Redesigning a minibinder against a YgjP-like metallopeptidase

The target is a YgjP-like metallopeptidase domain-containing protein from the Parcubacteria group.

Target sequence: MHLGRRNRKQYLRVRENARALIRARIEHFNAVYGFRVGKVFIKNHKSHWGSCSEKGNLNFNYKLVFLPAEIADYIIVHELCHLAEFNHSSRFWSLVERATPHHKTFRKQLRLIEQKR

Starting binder: SAQEKLDKTFDETLKTSASLNKLAPKEEKKAGKPGFGKKVFKIFMKMLQKVDKAQEAVDKAEQ

Backbone model:
Amino acid sequence: MHLGRRNRKQYLRVRENARALIRARIEHFNAVYGFRVGKVFIKNHKSHWGSCSEKGNLNFNYKLVFLPAEIADYIIVHELCHLAEFNHSSRFWSLVERATPHHKTFRKQLRLIEQKR
Amino acid sequence: SAQEKLDKTFDETLKTSASLNKLAPKEEKKAGKPGFGKKVFKIFMKMLQKVDKAQEAVDKAEQ
């Protein structure tokens, strides 16, 4: 019964590691864009890496810290760009490309990860 | 126990991930190609699968 408390302590450490990494990368990439970023939530989802709410809040899966850094960065930039473009329009992809010029490669690699999960 | 496996998996994966992420940008620079090589990418995928399985075991035990 109290195994959950030990699990929660280690999970909180991994989650806080993920939060620190993601906040630092958001700050890094947002220097390019200057978007107004709301709250950043770290979640444990089975299938989703990130999302952006209409209020400008960003959500990221804690497992992002276990991905190759360039793919994790792509995911972060992807959600940041949703602050300006809700749809995956040509303008959205132009925004993503400004910070991640090789996003097509990373997107393909991410799809391979999702298929094999 | 499932929790002990998850903790060990976390520690091992964080260390390996950090090492691979330091190495992979250097290999990209040498090759002039974006992203990770196929071999390194497969290692990341296997590590993520281990984390997923360990987390599922903990989630089931806590239900």

Nothing here was measured: every structure and every effect on binding is a computed prediction.

The first variant combines S17K and F36L. Binder S17, in the first helix, hydrogen-bonds to the backbone of target V65, and F36, in the loop, rests on target P68. With both replacements, predicted binding stays about the same, so the start remains the working design. K17 adds a bond to the target's L67 backbone and the L36 backbone engages target Q109, but binder N21 and G35 lose their hydrogen bonds, which may cancel the gain.

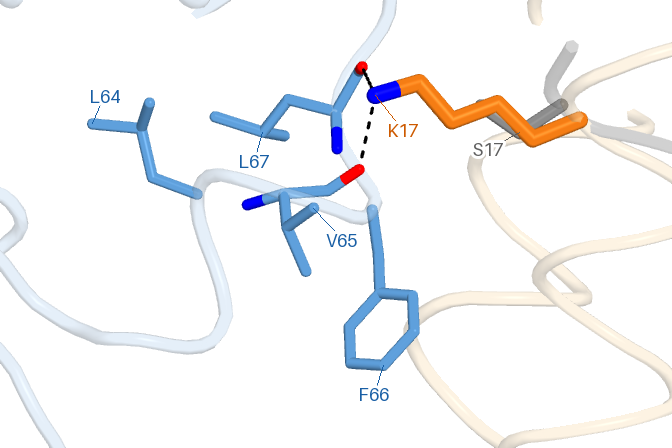
S17K beside target L64, V65, F66 and L67, with the old side chain gray, the new one orange and the target blue. Throughout, dashed lines are the polar contacts of just the one model drawn; the text goes by what most predictions agree on, which may be fewer bonds.

Next come Q3K, D7K, F36K and D52L. The original residues touch target N7, Q10 and P68, while D52, in the second helix, forms salt bridges with target K63 and R117. This variant is predicted to bind far more loosely and is dropped. It has no reliable placement on the target, but adding lysines and removing acids plausibly suits this basic surface poorly.

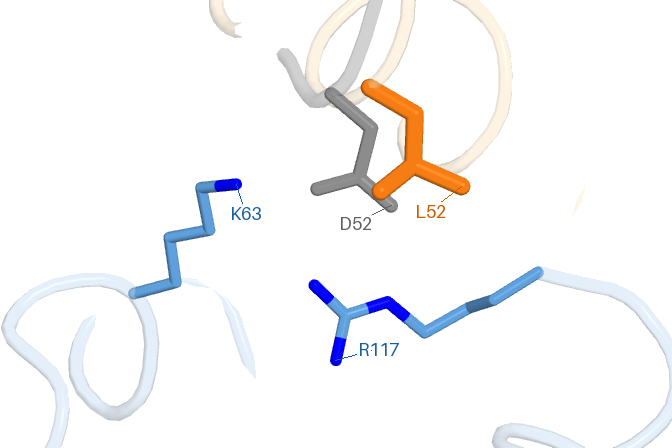
D52L, overlaid on the earlier design's pose, with target K63 and R117.

F36V and M45K replace the loop phenylalanine on target P68 and a second-helix methionine lying against target I113 and K116. The pair enhances predicted affinity, and both enter the working design. V36 keeps P68, adds target I71 and Q109, and bonds to Q109 through its backbone. K45 stays on I113 and hydrogen-bonds to the backbone of target L112. A compact valine may seat the loop better, though either replacement could be responsible.

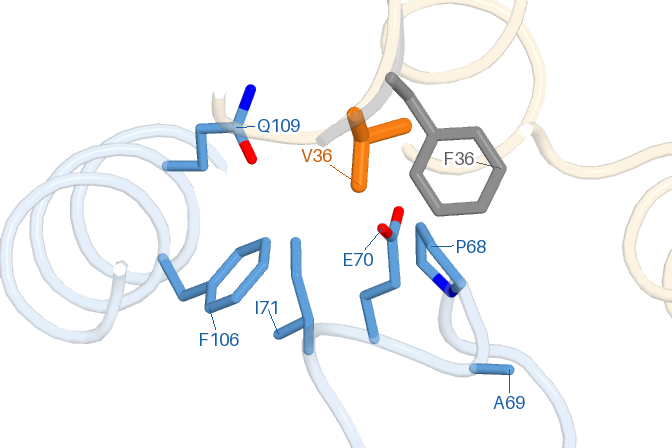
F36V among target P68, E70, I71, F106 and Q109.

The next variant carries Q3K, S17F, N21Q and V36L. Binder Q3 touches target N7, S17 and N21 bond to the target backbone at V65, L67 and A69, and V36 sits as just described. If these replacements go in, binding is expected to weaken greatly, so none is kept. The model finds no dependable pose. Phenylalanine cannot make serine's side-chain hydrogen bond, and a longer glutamine might misplace its amide.

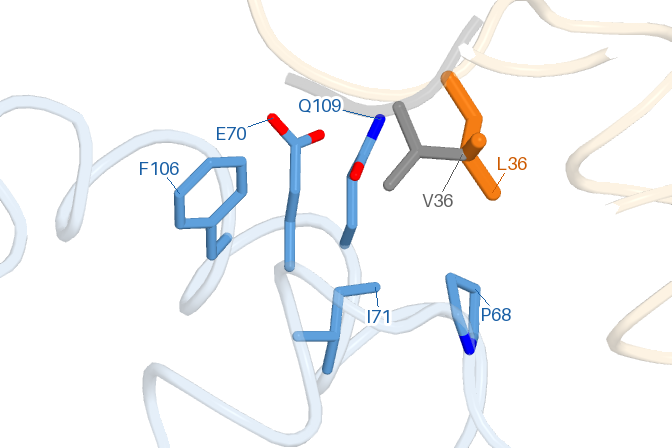
V36L with target P68, E70, I71, F106 and Q109.

Q3D, E28V, V51A and E56Y are evaluated together. Q3 lies on target N7 and V51 on target F66, while neither glutamate has a steady partner. The result is a looser binder in the prediction and is set aside. D3 moves to target L3, A51 still reaches F66, and V28 and Y56 contribute little. Binder L14 leaves F66 and V36 loses packing, suggesting that the whole binder sits less well.

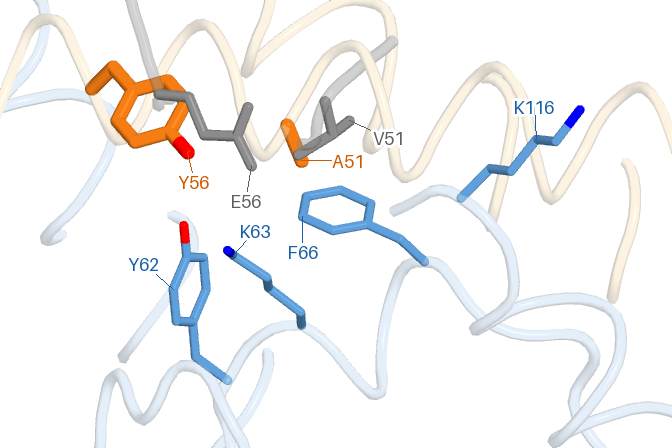
V51A and E56Y with target Y62, K63, F66 and K116.

Another variant brings A2E, Q3K, V36L and V51I. A2 has no regular contact, Q3 meets target N7, V36 meets target P68, I71 and Q109, and V51 meets target F66. The set reduces computed affinity and is discarded. I51 gains target K63, but K3 loses N7 and L36 packs only against P68. Leucine may fit the loop site less well than valine, although it is not tested alone.

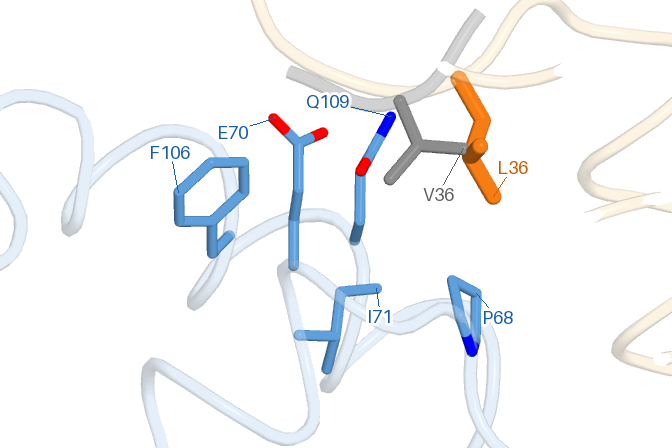
V36L beside target P68, I71, F106 and Q109.

L14H, V36A, F41L and L48A all fall in the hydrophobic face. Besides the V36 site, they involve L14 on target V65 and F66, F41 on target I71, Q109, L112 and I113, and L48 on target W49 and K63. With these in place, predicted binding weakens sharply, and the working design stands. No trustworthy pose emerges; the likely cost is losing so much nonpolar surface at once.

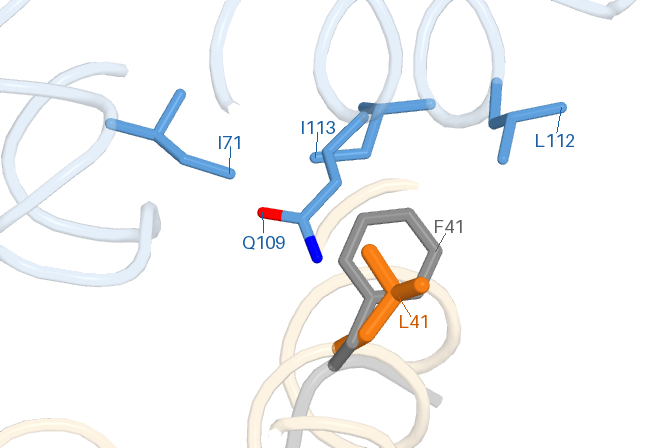
F41L, overlaid on the earlier design's pose, with target I71, Q109, L112 and I113.

P34E alone replaces the loop proline that leans on target H102. The variant is modelled as about as tight a binder as the working design and is not adopted. E34 keeps the H102 contact, and binder V36 picks up target E70, so the proline ring appears dispensable here.

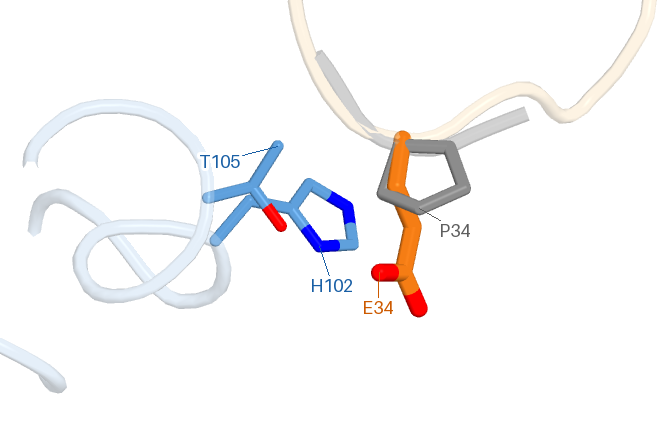
P34E beside target H102 and T105.

L14K and L48A change a leucine in each helix, one covering target V65 and F66, the other target W49 and K63. They greatly reduce predicted affinity and are rejected. There is no credible pose to inspect, but both variants that alter these leucines together fare badly, suggesting that at least one is an important hydrophobic anchor.

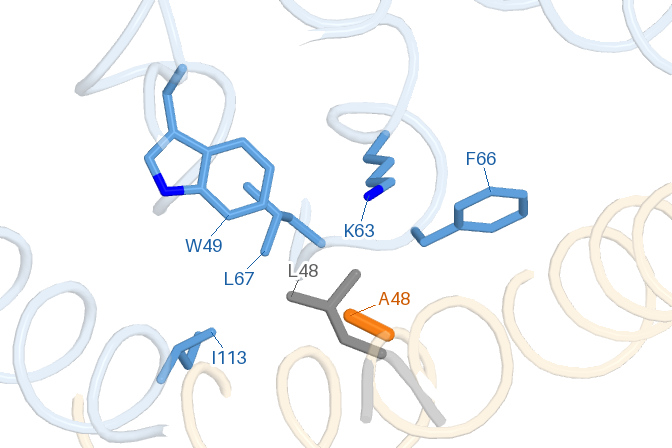
L48A, overlaid on the earlier design's pose, with target W49, K63, F66, L67 and I113.

F10L changes a first-helix phenylalanine lying among target Q10, V14, Y62 and F66. If leucine is introduced here, predicted binding improves greatly, and it joins the working design. L10 keeps Y62 and F66 and trades the other contacts for target Y11. Binder L48 now reaches F66 too, although Q55 loses its bond to Y62. A smaller, still hydrophobic side chain probably fits between the target's aromatic rings more easily than another rigid ring.

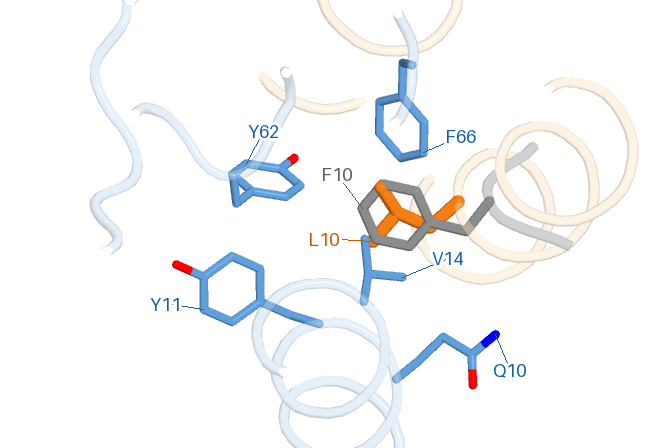
F10L among target Q10, Y11, V14, Y62 and F66.

F44I and L48Q alter the middle of the second helix, where F44 covers target F66, L67 and P68 and L48 touches target W49, K63 and F66. The resulting binder is predicted to be looser and is not kept. I44 retains only P68. Q48 finds other contacts, including a bond to the K63 backbone, but leaves F66. That bond apparently does not repay the lost hydrophobic cover.

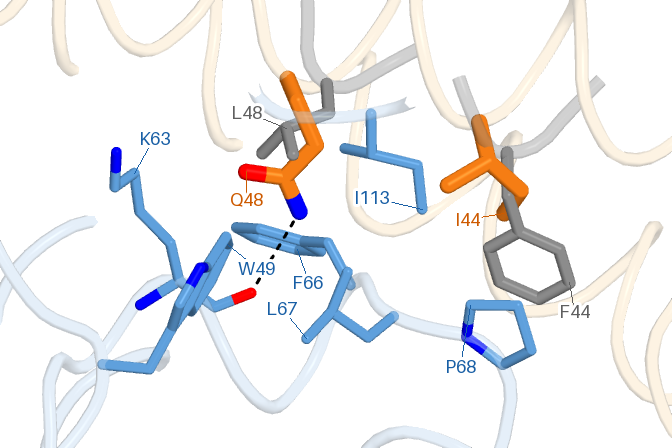
L48Q and F44I with target W49, K63, F66, L67, P68 and I113.

P25E, F41A, I43L and Q55E come next. P25 and I43 have no steady target contact, F41 spans target I71, Q109, L112 and I113, and Q55 only grazes target N44 and Y62. These replacements enhance predicted affinity, and all are carried forward. E55 hydrogen-bonds to N44 and Y62 and forms salt bridges with target K46 and K63. A41 keeps only L112, while E25 and L43 stay out of contact. An acid between two lysines is the most plausible source of the gain, but its effect is not isolated.

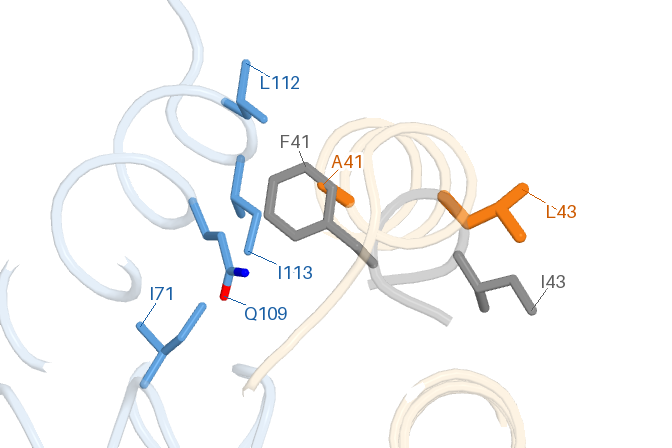
F41A and I43L with target I71, Q109, L112 and I113.

D7Y, E28P, D52N and E55A each remove an acid. D7 lies against target R8 and Q10, E28 is near the like-charged target E70, D52 pairs with target K63, and E55 holds the network just described. If these are introduced, binding is expected to weaken, so the acids stay. Y7 packs against target N7 and Y11, P28 has no lasting contact, N52 keeps a hydrogen bond to K63, and A55 scarcely reaches it. The lost salt bridges probably matter most.

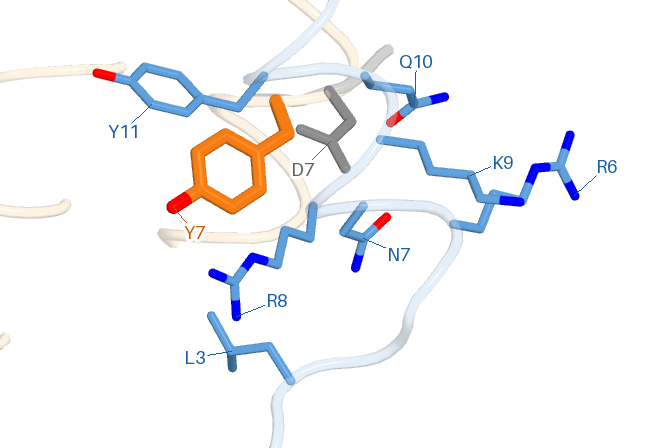
D7Y with target L3 and the stretch from R6 to Y11.

D7N on its own replaces that same aspartate beside target R8 and Q10. The variant is computed to bind about as tightly as the working design, which stays unchanged. Binder N7 bonds to the backbone of target N7 as binder Q3 gives up that role. This looks like an even exchange, and the charge at position 7 seems unnecessary.

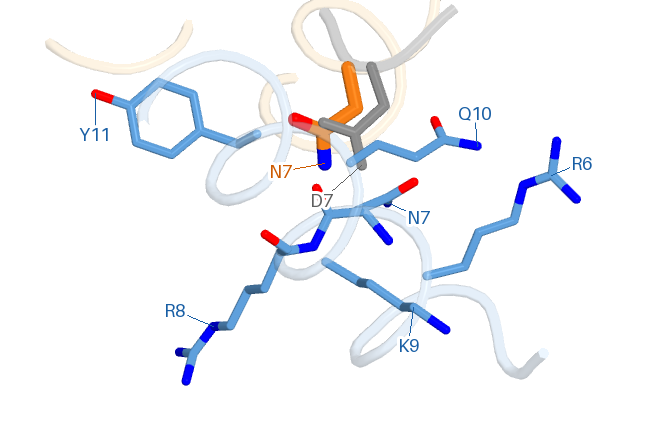
D7N beside target R6, N7, R8, K9, Q10 and Y11.

K39R changes a second-helix lysine with no steady partner on the target. The replacement is essentially neutral for predicted affinity and is not taken up. Arginine finds no partner either, as might be expected when the same charge is kept outside the interface.

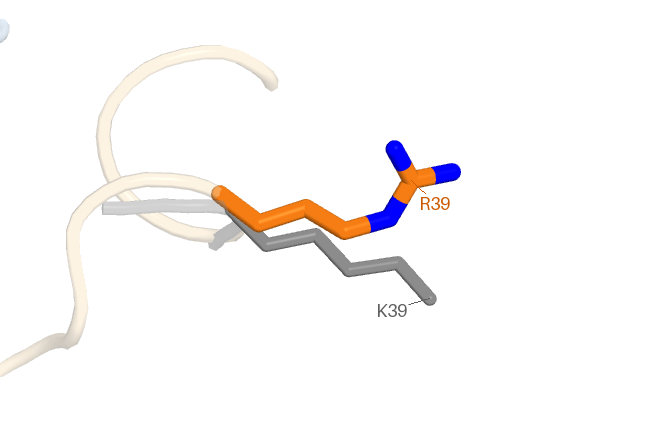
K39R, with no target residue near enough to draw.

K38R makes the same exchange one position earlier, where the lysine just brushes target L112. With arginine there, predicted binding stays about the same, and K38 is retained. R38 packs against L112 while binder Q3 loses target R8, and these peripheral contacts seem to count for little overall.

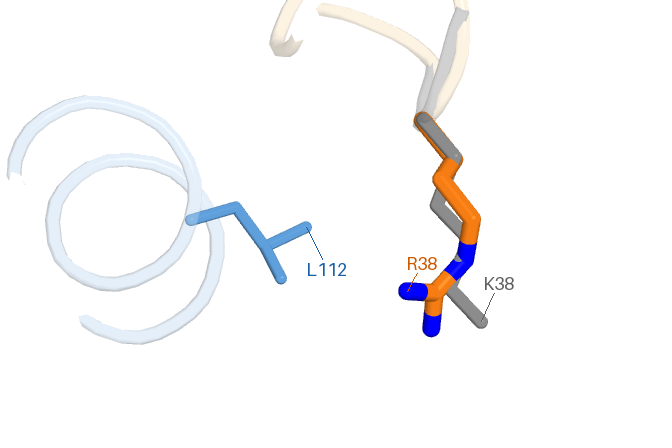
K38R beside target L112.

P34N and A41R are evaluated together. P34 rests on target H102 and F106 and bonds through its backbone to target Q109, while A41 touches target L112. The variant is predicted to be a looser binder and is dropped. N34 keeps the backbone bond but loses the packing, R41 adds target Q109 and I113, and binder Q3 and L14 lose contacts. Lost loop packing or added positive charge could be the cause; the contacts do not settle it.

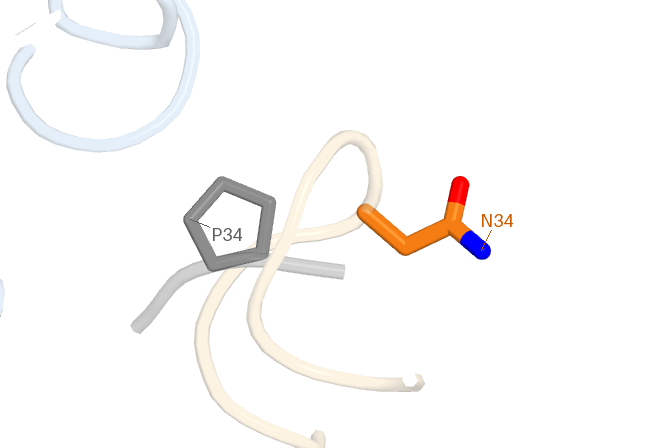
P34N, with the old binder overlaid on the new pose and no target residue near enough to draw.

The best design overall carries F10L, P25E, F36V, F41A, I43L, M45K and Q55E, and is predicted to bind far better than the start.

Final binder: SAQEKLDKTLDETLKTSASLNKLAEKEEKKAGKPGVGKKVAKLFKKMLQKVDKAEEAVDKAEQ

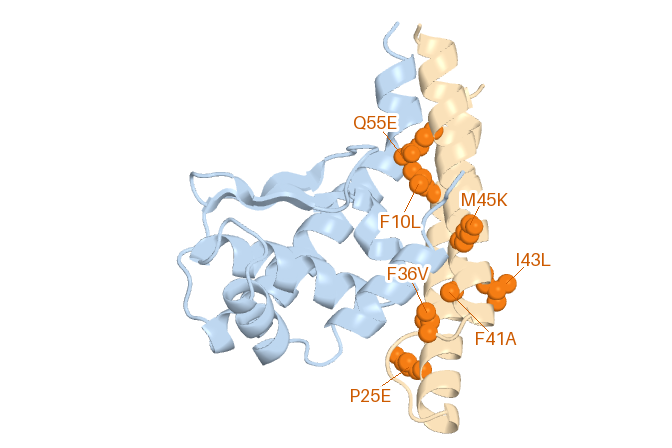
The final complex, with the target pale blue, the binder pale orange and side chains that differ from the start as orange spheres.

The predictions favor a hydrophobic face around target Y62 and F66 to P68, built from binder L10, L14, F44 and L48. Leucine over phenylalanine at position 10 is the clearest preference, since it is tested alone. Beside this face, N21 bonds to the target backbone, and the loop does best with valine at 36 and a residue at 34 that still reaches target H102. Alanine suffices at 41 and lysine works at 45, at least alongside their companion replacements. Acids at 52, 55 and 59 complement target K46 and K63.

The predictions disfavor shrinking the residues at 14, 44 and 48 or making them polar, removing the acids at 52 and 55, and moving from valine to leucine at 36. Every variant that puts a charge at position 3 also fares worse. These cautions all come from combined replacements, so they are less certain for any single position.